# Interface variants of a nanobody against a helix-turn-helix regulator

The target is a helix-turn-helix transcriptional regulator from Bacteroidota.

Target sequence: MMKTKVRFENEKLQYSAILMKALAHPLRLKILEFIDLQGVINVNKIYNTLKIEQSVTSQHLKLLRMAGVVKARKEGKFMHYQIDYTILERAERAVNNFLNK

Starting nanobody, numbered sequentially rather than by an antibody scheme: EVKLVESGGGLVQPGGSLRLSCAASGFTFSLYQMAWYRQTPGKQRDLVADIFLTGDPDYGDSVKGRFTISRDNTKNTVYLQMNSLKPEDTAVYYCTAESPYSVDNGNTDPSWGQGTQVTVSS

Computed backbone of the complex, before any changes:
Amino acid sequence: MMKTKVRFENEKLQYSAILMKALAHPLRLKILEFIDLQGVINVNKIYNTLKIEQSVTSQHLKLLRMAGVVKARKEGKFMHYQIDYTILERAERAVNNFLNK
Amino acid sequence: EVKLVESGGGLVQPGGSLRLSCAASGFTFSLYQMAWYRQTPGKQRDLVADIFLTGDPDYGDSVKGRFTISRDNTKNTVYLQMNSLKPEDTAVYYCTAESPYSVDNGNTDPSWGQGTQVTVSS
């Protein structure tokens, strides 16, 4: 008789949603491809090369960082970004497993 | 629903140490960005340190090398270890929690605790 609530308390499911949302944007994927090509790169190079407004670039990088897809390190005056490939590979494996089922 | 309770503040001599704690409830702690801010009277709140879900920390320039932020997801608690304290570190210290979705929702402000006083003087 009792209706079952939809449960969103599963931490793994919640993180998967955060991670997939962070990756589900063409501009964020473009930023990631650029960082992947460079290895470690400062934010100024990212927005200047990609021709993206500085505040928009920072917002997208924050979303990627909050999901754990990139790491940031301040070296001197400037923030430098690099990909966490462990996290990105988890996302890729999850998608591949889903599509093969 | 978000609740943040700071503790561990107090009076300490220059060069001393304190450890602040922030107990959190009402959200999935392990997925949130947590931070410490501080405020002196008449000034804006300054970022002291933050820590992302991965455990990666950032620090304000004035505290780098002296303060360490950490989190314990099993206790829903974030910590600030403050070493080599200076009179300039005197402030109310606030714990904050920011939802991983807040940027998408039009820049919702983080949730704030009530603060804990740290006083560094002779």
């Amino acid at each position: 008789m009792m209706k079952t609530k939809v449960r969103f308390e599963n931490e793994k499911l919640q993180y998967s949603a955060i991670l997939m949302k962070a990756l589900a944007h063409p501009l964020r994927l473009k930023i990631l491809e650029f960082i992947d090509l460079q290895g470690v790169i400062n934010v100024n190079k990212i927005y200047n090369t990609l021709k993206i407004e500085q505040s928009v670039t920072s917002q997208h990088l924050k979303l990627l960082r909050m999901a754990g897809v990139v790491k940031a390190r301040k070296e001197g005056k400037f923030m430098h970004y690099q990909i966490d490939y462990t996290i990105l590979e988890r996302a890729e494996r999850a998608v591949n497993n889903f599509l093969n089922k | 629903e978000v609740k943040l309770v700071e503790s561990g503040g107090g009076l300490v001599q220059p060069g001393g140490s304190l450890r602040l704690s922030c107990a959190a409830s009402g959200f999935t702690f392990s997925l949130y960005q947590m931070a410490w801010y501080r405020q002196t009277p008449g000034k804006q709140r300054d970022l002291v340190a933050d820590i992302f879900l991965t455990g990666d920390p950032d620090y304000g320039d004035s505290v780098k090398g002296r303060f360490t932020i950490s989190r314990d997801n099993t206790k829903n608690t974030v910590y600030l270890q403050m070493n080599s304290l200076k009179p300039e570190d005197t402030a109310v210290y606030y714990c904050t929690a920011e939802s991983p979705y807040s940027v998408d929702n039009g820049n919702t402000d983080p949730s704030w605790g009530q603060g804990t006083q740290v006083t560094v003087s002779s």

Every structure and every effect on binding described here comes from computation, not from experiment.

Step 1. The edits L53W in CDR2 and V103L and D104R in CDR3 together score below the starting design. Originally, binder L53 rests against target Y15, M66 and A67, V103 meets target L63, and D104 forms a salt bridge with target K21. The variant cannot be placed reliably on the target. Charge repulsion at position 104 and crowding by the larger side chains are both plausible causes. The starting design remains the running best.

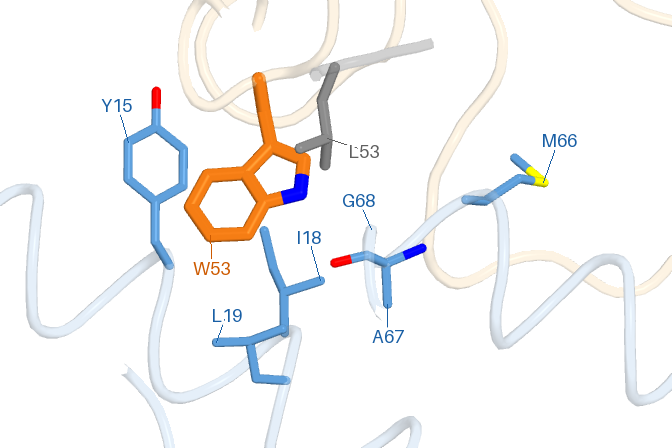
L53W beside target Y15, I18, L19, M66, A67 and G68, with the old side chain in gray, the new one in orange and target residues in blue. In every panel, a dashed line is a polar contact in that particular model; the text counts only contacts that most of the models share.

Step 2. V103I alone scores about level with the running best and is not kept. Isoleucine lies against target L63 just as valine does, so the extra carbon appears to be tolerated in this setting without finding a new partner.

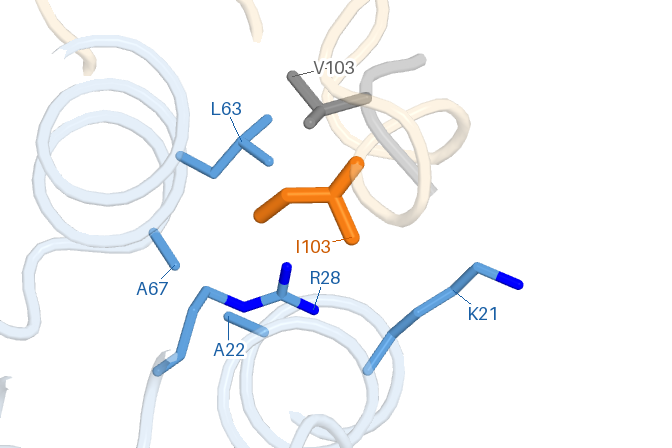
V103I near target K21, A22, R28, L63 and A67, with the old binder overlaid on the new pose.

Step 3. With Y101E in CDR3, the nanobody is predicted to bind better. The tyrosine's contact with target I18 gives way to a salt bridge between the glutamate and target K21, which suggests that this lysine rewards a nearby acid. Binder P100 and V103 also reach target M66, and the V103 backbone gains a hydrogen bond to target Q59, while binder T28 stops packing against target Q14. The variant becomes the running best.

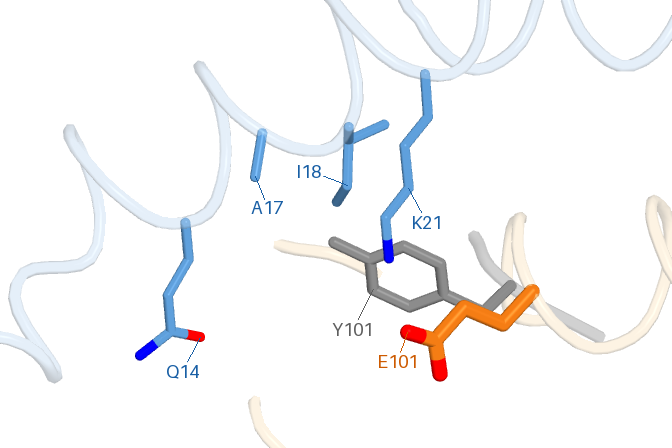
Y101E with target Q14, A17, I18 and K21.

Step 4. The pair L53P and P100V scores far above the running best. Proline at 53 keeps the leucine's contact with target M66 but gives up target Y15, while valine at 100 retains target I18 and M66 and adds K21. Target K62 gains a hydrogen bond from binder Q33 and packing from binder F52, although D104 loses a salt bridge to target R28. The loops may sit better around target K62 and M66, but this step alone cannot apportion the gain. Both edits are carried forward.

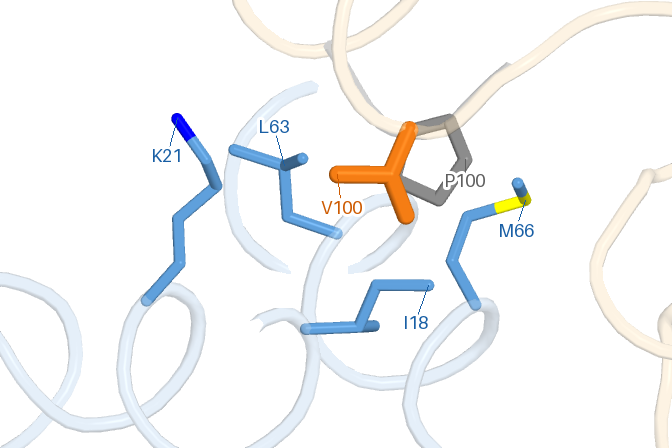
P100V with target I18, K21, L63 and M66.

Step 5. Combining T28L in CDR1 with D56L in CDR2 gives a variant predicted to bind far worse, and it is dropped. Binder T28 touches target E11 and hydrogen-bonds to target Q14, while D56 pairs with target R65 and hydrogen-bonds to the backbone of target A72. Leucine side chains can make none of these polar bonds. In a shifted pose, binder L28 has no stable partner, L56 only grazes target I87 and R90, and binder S30 and Q33 lose their hydrogen bonds.

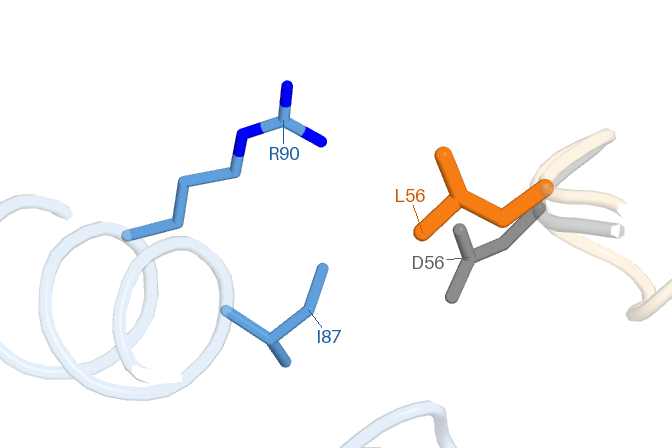
D56L near target I87 and R90, with the old binder overlaid on the new pose.

Step 6. D58Y with S99W scores far below the running best, which is retained. The first edit removes a salt bridge to target R65, and the second puts a bulky ring where serine only brushes target M66. No dependable pose emerges, so lost charge pairing and crowding are only possible explanations.

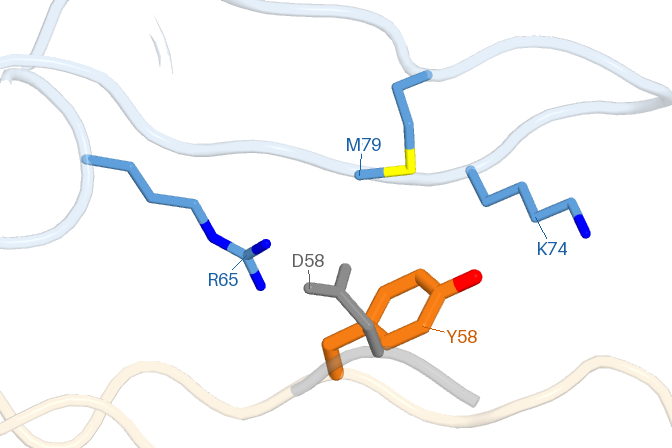
D58Y with target R65, K74 and M79.

Step 7. P57D and N107Q leave predicted binding essentially unchanged and are not adopted. Position 57 skims target R65 with either side chain, and the aspartate forms no salt bridge. Glutamine at 107 gives up faint contacts with target Q59 and K62, and binder Q33 comes away from target M66. Both edited positions appear peripheral in this pose.

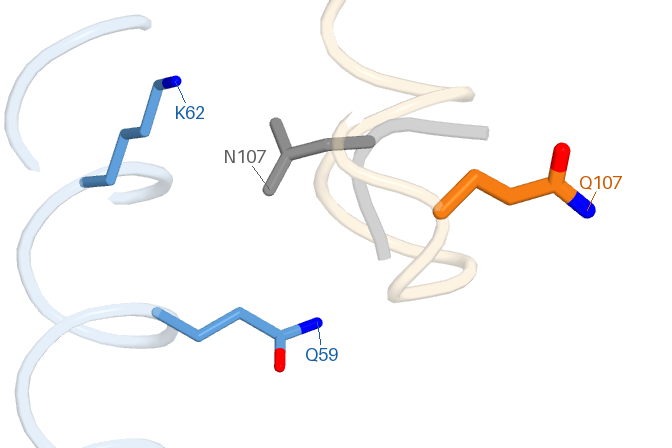
N107Q with target Q59 and K62.

Step 8. The triple edit T28L, D58R and D104I is predicted to bind far worse and is discarded. In the running best, these positions supply a hydrogen bond to target Q14 and salt bridges to target R65 and K21, respectively. The variant has no trustworthy pose, but its chemistry suggests a cause: two polar groups become hydrocarbon, and an acid facing an arginine becomes another arginine.

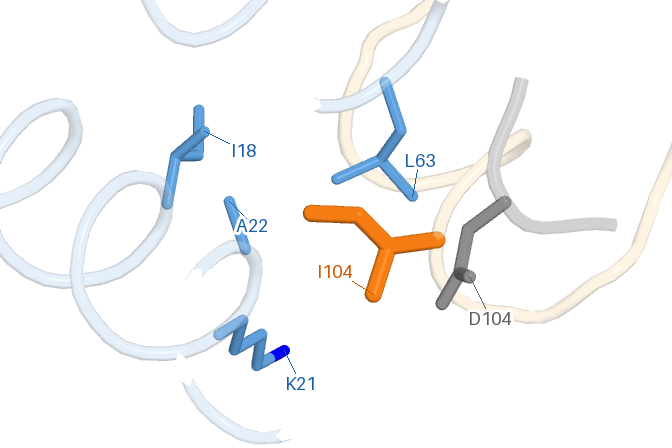
D104I with target I18, K21, A22 and L63.

Step 9. The single reversion P53L scores far below the running best, so proline stays. Both residues contact target M66, but with leucine present, binder Q33 loses its hydrogen bond to target K62 and its packing against target M66. Proline's benefit in this background may therefore be indirect, with its rigid ring holding CDR2 in a shape that helps neighboring residues reach the target.

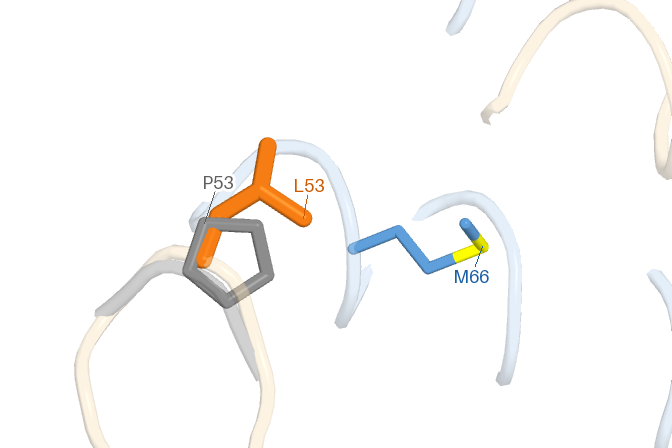
P53L with target M66.

Step 10. Together, F52V, T54D and N107P score far below the running best and are set aside. Valine at 52 keeps target R65 and M66 but lacks the ring's reach to target K62, and proline at 107 makes no lasting contact. Salt bridges appear from binder D54, D50 and D104 to target K71, R65 and R28, respectively, while the bonds from binder Q33 to target K62 and from D58 to target R65 disappear. The added ion pairs do not seem to repay the losses.

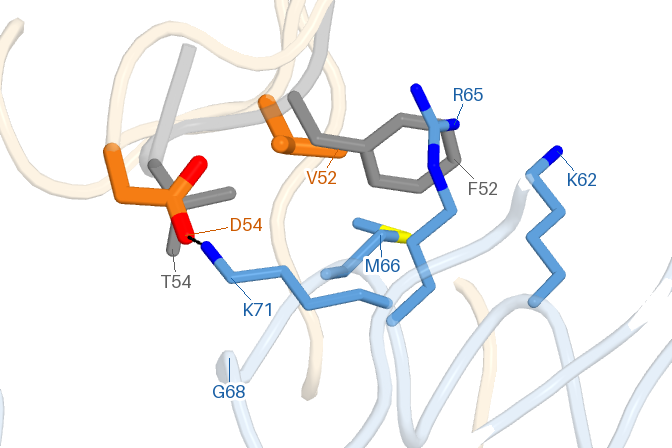
F52V and T54D with target K62, R65, M66, G68 and K71.

Step 11. A variant carrying F52T and V103I is predicted to bind far worse and is not kept. Threonine at 52 holds target R65 and M66 but not K62. Isoleucine at 103 preserves the valine's packing without its backbone hydrogen bond to target Q59. Binder D50 replaces D58 as a partner of target R65, and Q33 again loses target K62. Weaker contact with that lysine may contribute, although the two edits are not separated here.

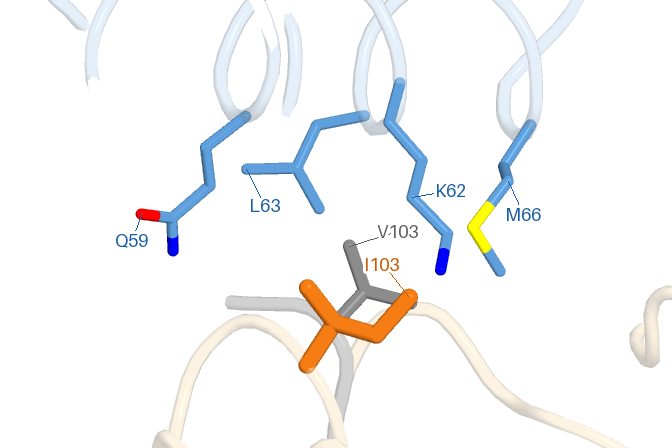
V103I with target Q59, K62, L63 and M66.

Step 12. L31W in CDR1 scores below the running best, so leucine is retained. Tryptophan covers target Q14, Y15 and I18 as leucine does, and it adds contact with target E11 and a hydrogen bond to target Q14. Elsewhere, binder D104 gains a salt bridge to target R28, while T28 and Q33 lose their packing against target E11 and M66. The contacts do not clearly explain the decline, though the large ring may displace its neighbors.

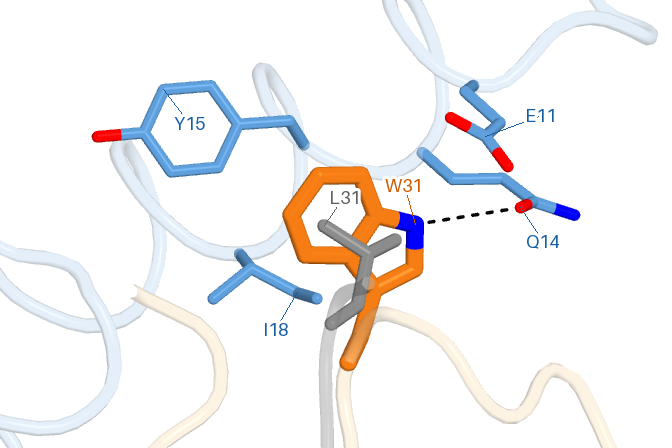
L31W with target E11, Q14, Y15 and I18.

Step 13. The reversion V100P scores about the same as the running best, which keeps its valine. Proline still meets target I18 and M66, and the lost contacts, from position 100 to target K21 and from binder Q33 to target M66, seem to cost little. Read alongside step 9, this points to L53P as the main source of the gain in step 4.

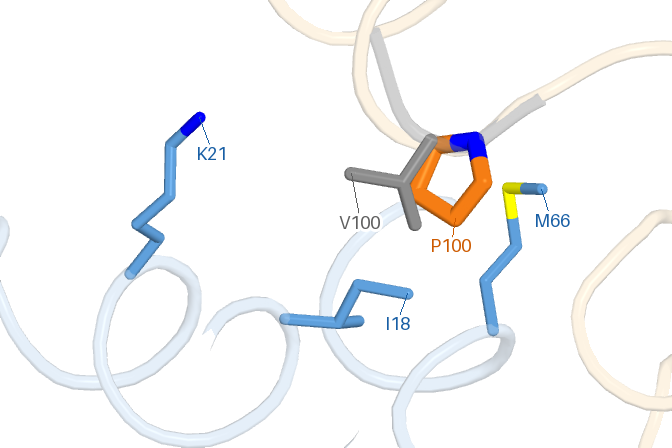
V100P with target I18, K21 and M66.

Step 14. With F52S, T54Y and D56I, all in CDR2, the design scores far below the running best and is rejected. Tyrosine at 54 spreads over target Y15, I18 and A67 and hydrogen-bonds to the A67 backbone, where threonine only grazed target G68. However, serine at 52 keeps just a faint contact with target M66, and isoleucine at 56 trades polar bonds to target R65 and A72 for packing against I87. The pose moves, and binder T28 and S30 let go of target E11. The new aromatic contacts apparently cannot offset these losses.

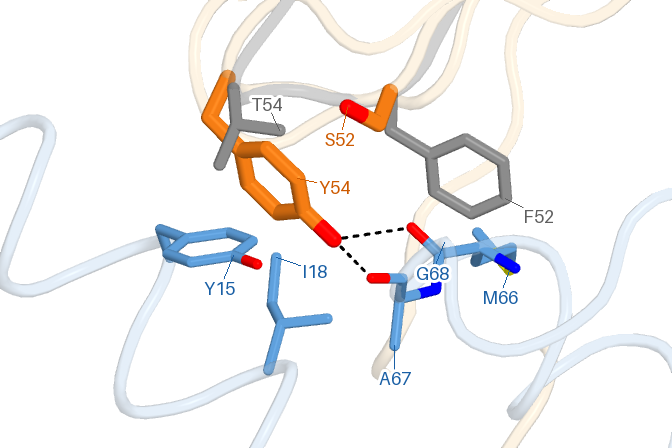
T54Y and F52S near target Y15, I18, M66, A67 and G68, with the old binder overlaid on the new pose.

Step 15. The CDR2 edits F52T, P53L and P57T together score above the running best. Threonine at 52 keeps target R65 and M66 but loses K62, and position 57 remains marginal. Where proline touched only target M66, leucine at 53 now packs against target Y15 and I18 and forms a backbone-to-backbone hydrogen bond with M66. Binder T54 settles against target Y15 and G68, and D50 takes over from D58 at target R65, although T28 and Q33 lose their hydrogen bonds. Since P53L alone and F52T with V103I each score far below the same parent, the gain probably reflects a joint reseating of the loop. All three edits enter the running best.

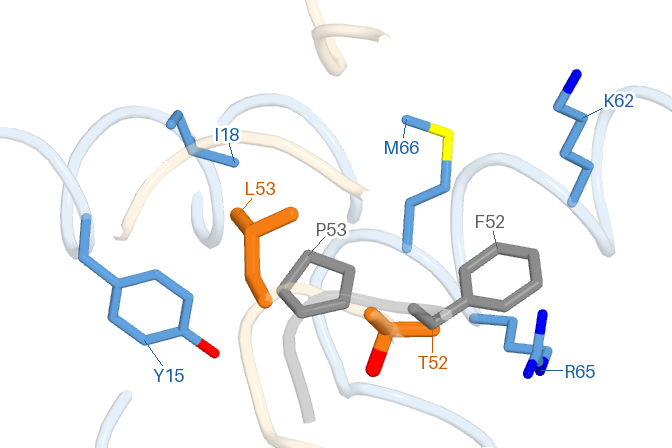
F52T and P53L with target Y15, I18, K62, R65 and M66.

Step 16. On this new background, V103I is predicted to bind worse, and valine stays. Either side chain contacts target K62 and M66, but with isoleucine the adjacent binder D104 loses its salt bridge to target K21. The same edit is neutral in step 2, so room for the extra carbon seems to depend on how the loops are seated.

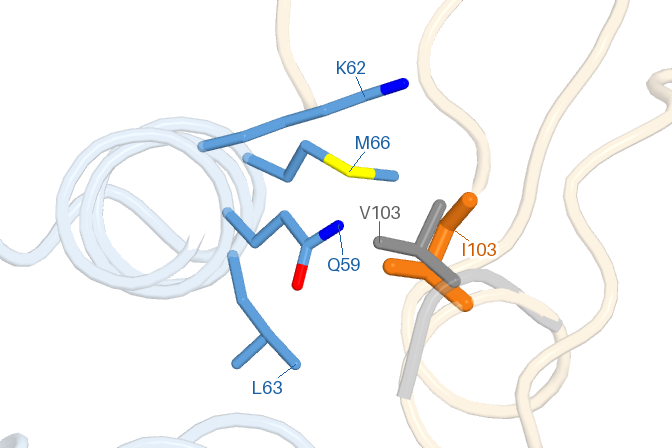
V103I with target Q59, K62, L63 and M66.

Step 17. The set F27G, S30T and D50L scores far below the running best and is not carried forward. Position 27 has no stable target contact before or after, although glycine could loosen CDR1. Threonine at 30 fails to keep the serine's hydrogen bond to target E11, and leucine at 50 cannot form the salt bridge to target R65. Binder D58 pairs with that arginine instead, while the D56 backbone loses its hydrogen bond to it. Any of the three edits could contribute.

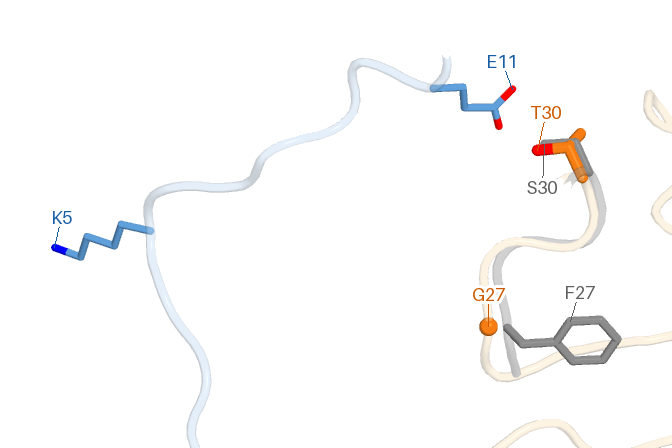
S30T and F27G with target K5 and E11.

Step 18. E98Q in CDR3 scores on a par with the running best and is not adopted. Glutamate forms a salt bridge with target K62 and lies against target M66, whereas glutamine only brushes them. The contacts do not explain why this costs so little, but an ion pair's attraction can be largely canceled by the cost of stripping water from its charges.

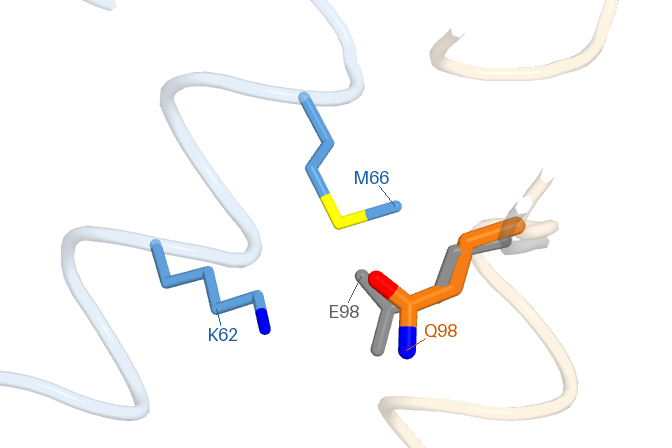
E98Q with target K62 and M66.

Step 19. D58N makes no appreciable difference to predicted binding, and the running best stands. Aspartate at 58 now only skims target R65 and M79, and asparagine does much the same while also grazing target K74. Binder V100 loses contact with target L63. The charge at 58 is probably dispensable because binder D50 and D56 already pair with target R65.

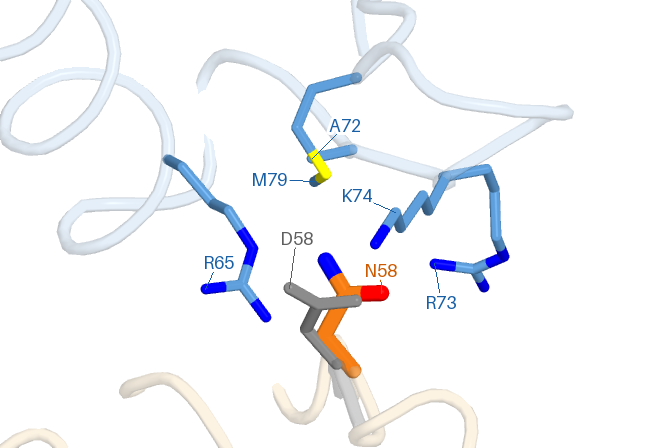
D58N with target R65, A72, R73, K74 and M79.

The best design overall is the one from step 15, which scores far above the start and has a confidently modeled interface. It differs from the start by F52T, P57T, P100V and Y101E, with position 53 back at leucine.

Final sequence: EVKLVESGGGLVQPGGSLRLSCAASGFTFSLYQMAWYRQTPGKQRDLVADITLTGDTDYGDSVKGRFTISRDNTKNTVYLQMNSLKPEDTAVYYCTAESVESVDNGNTDPSWGQGTQVTVSS

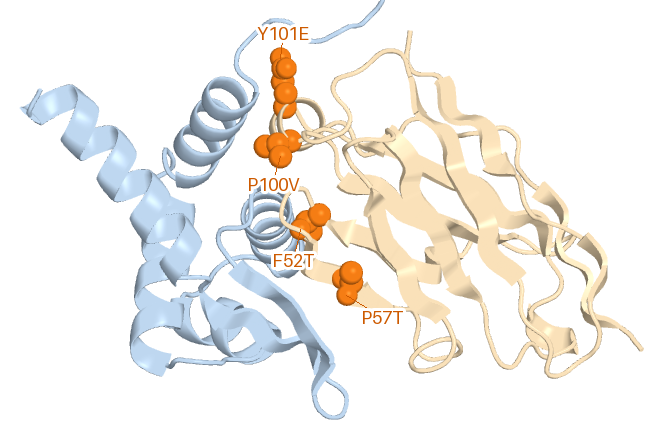
The whole final complex, with the target in pale blue, the binder in pale orange and the side chains that differ from the start as orange spheres.

The predictions favor a binder that covers target Y15, I18, L63 and M66 with modestly sized nonpolar side chains: leucine at 31 and 53, valine at 103, and valine at 100, where proline does about as well in the background tested. Positions 52 and 53 are best chosen together. Phenylalanine at 52 favors proline at 53, while the best-scoring loop combines T52 and L53 with T57.

Around this patch, the predictions favor acids facing the target's basic residues. Binder D50 and D56 pair with target R65, D104 with target K21 and R28, and framework D61 with target K74. Glutamate is preferred to tyrosine at 101, although its salt bridge is not seen in the final model. Small hydroxyl side chains at 28 and 30 suit target E11. In the final background, the charge at either 58 or 98 can be removed with little predicted effect.

The predictions disfavor tryptophan at 31, isoleucine at 103 in the final background, and the tested combinations that put tryptophan at 53 or 99 or hydrocarbon side chains at 28, 50, 56 or 104. Added contacts alone do not ensure better predicted binding, and each edit needs to be judged with the loop around it.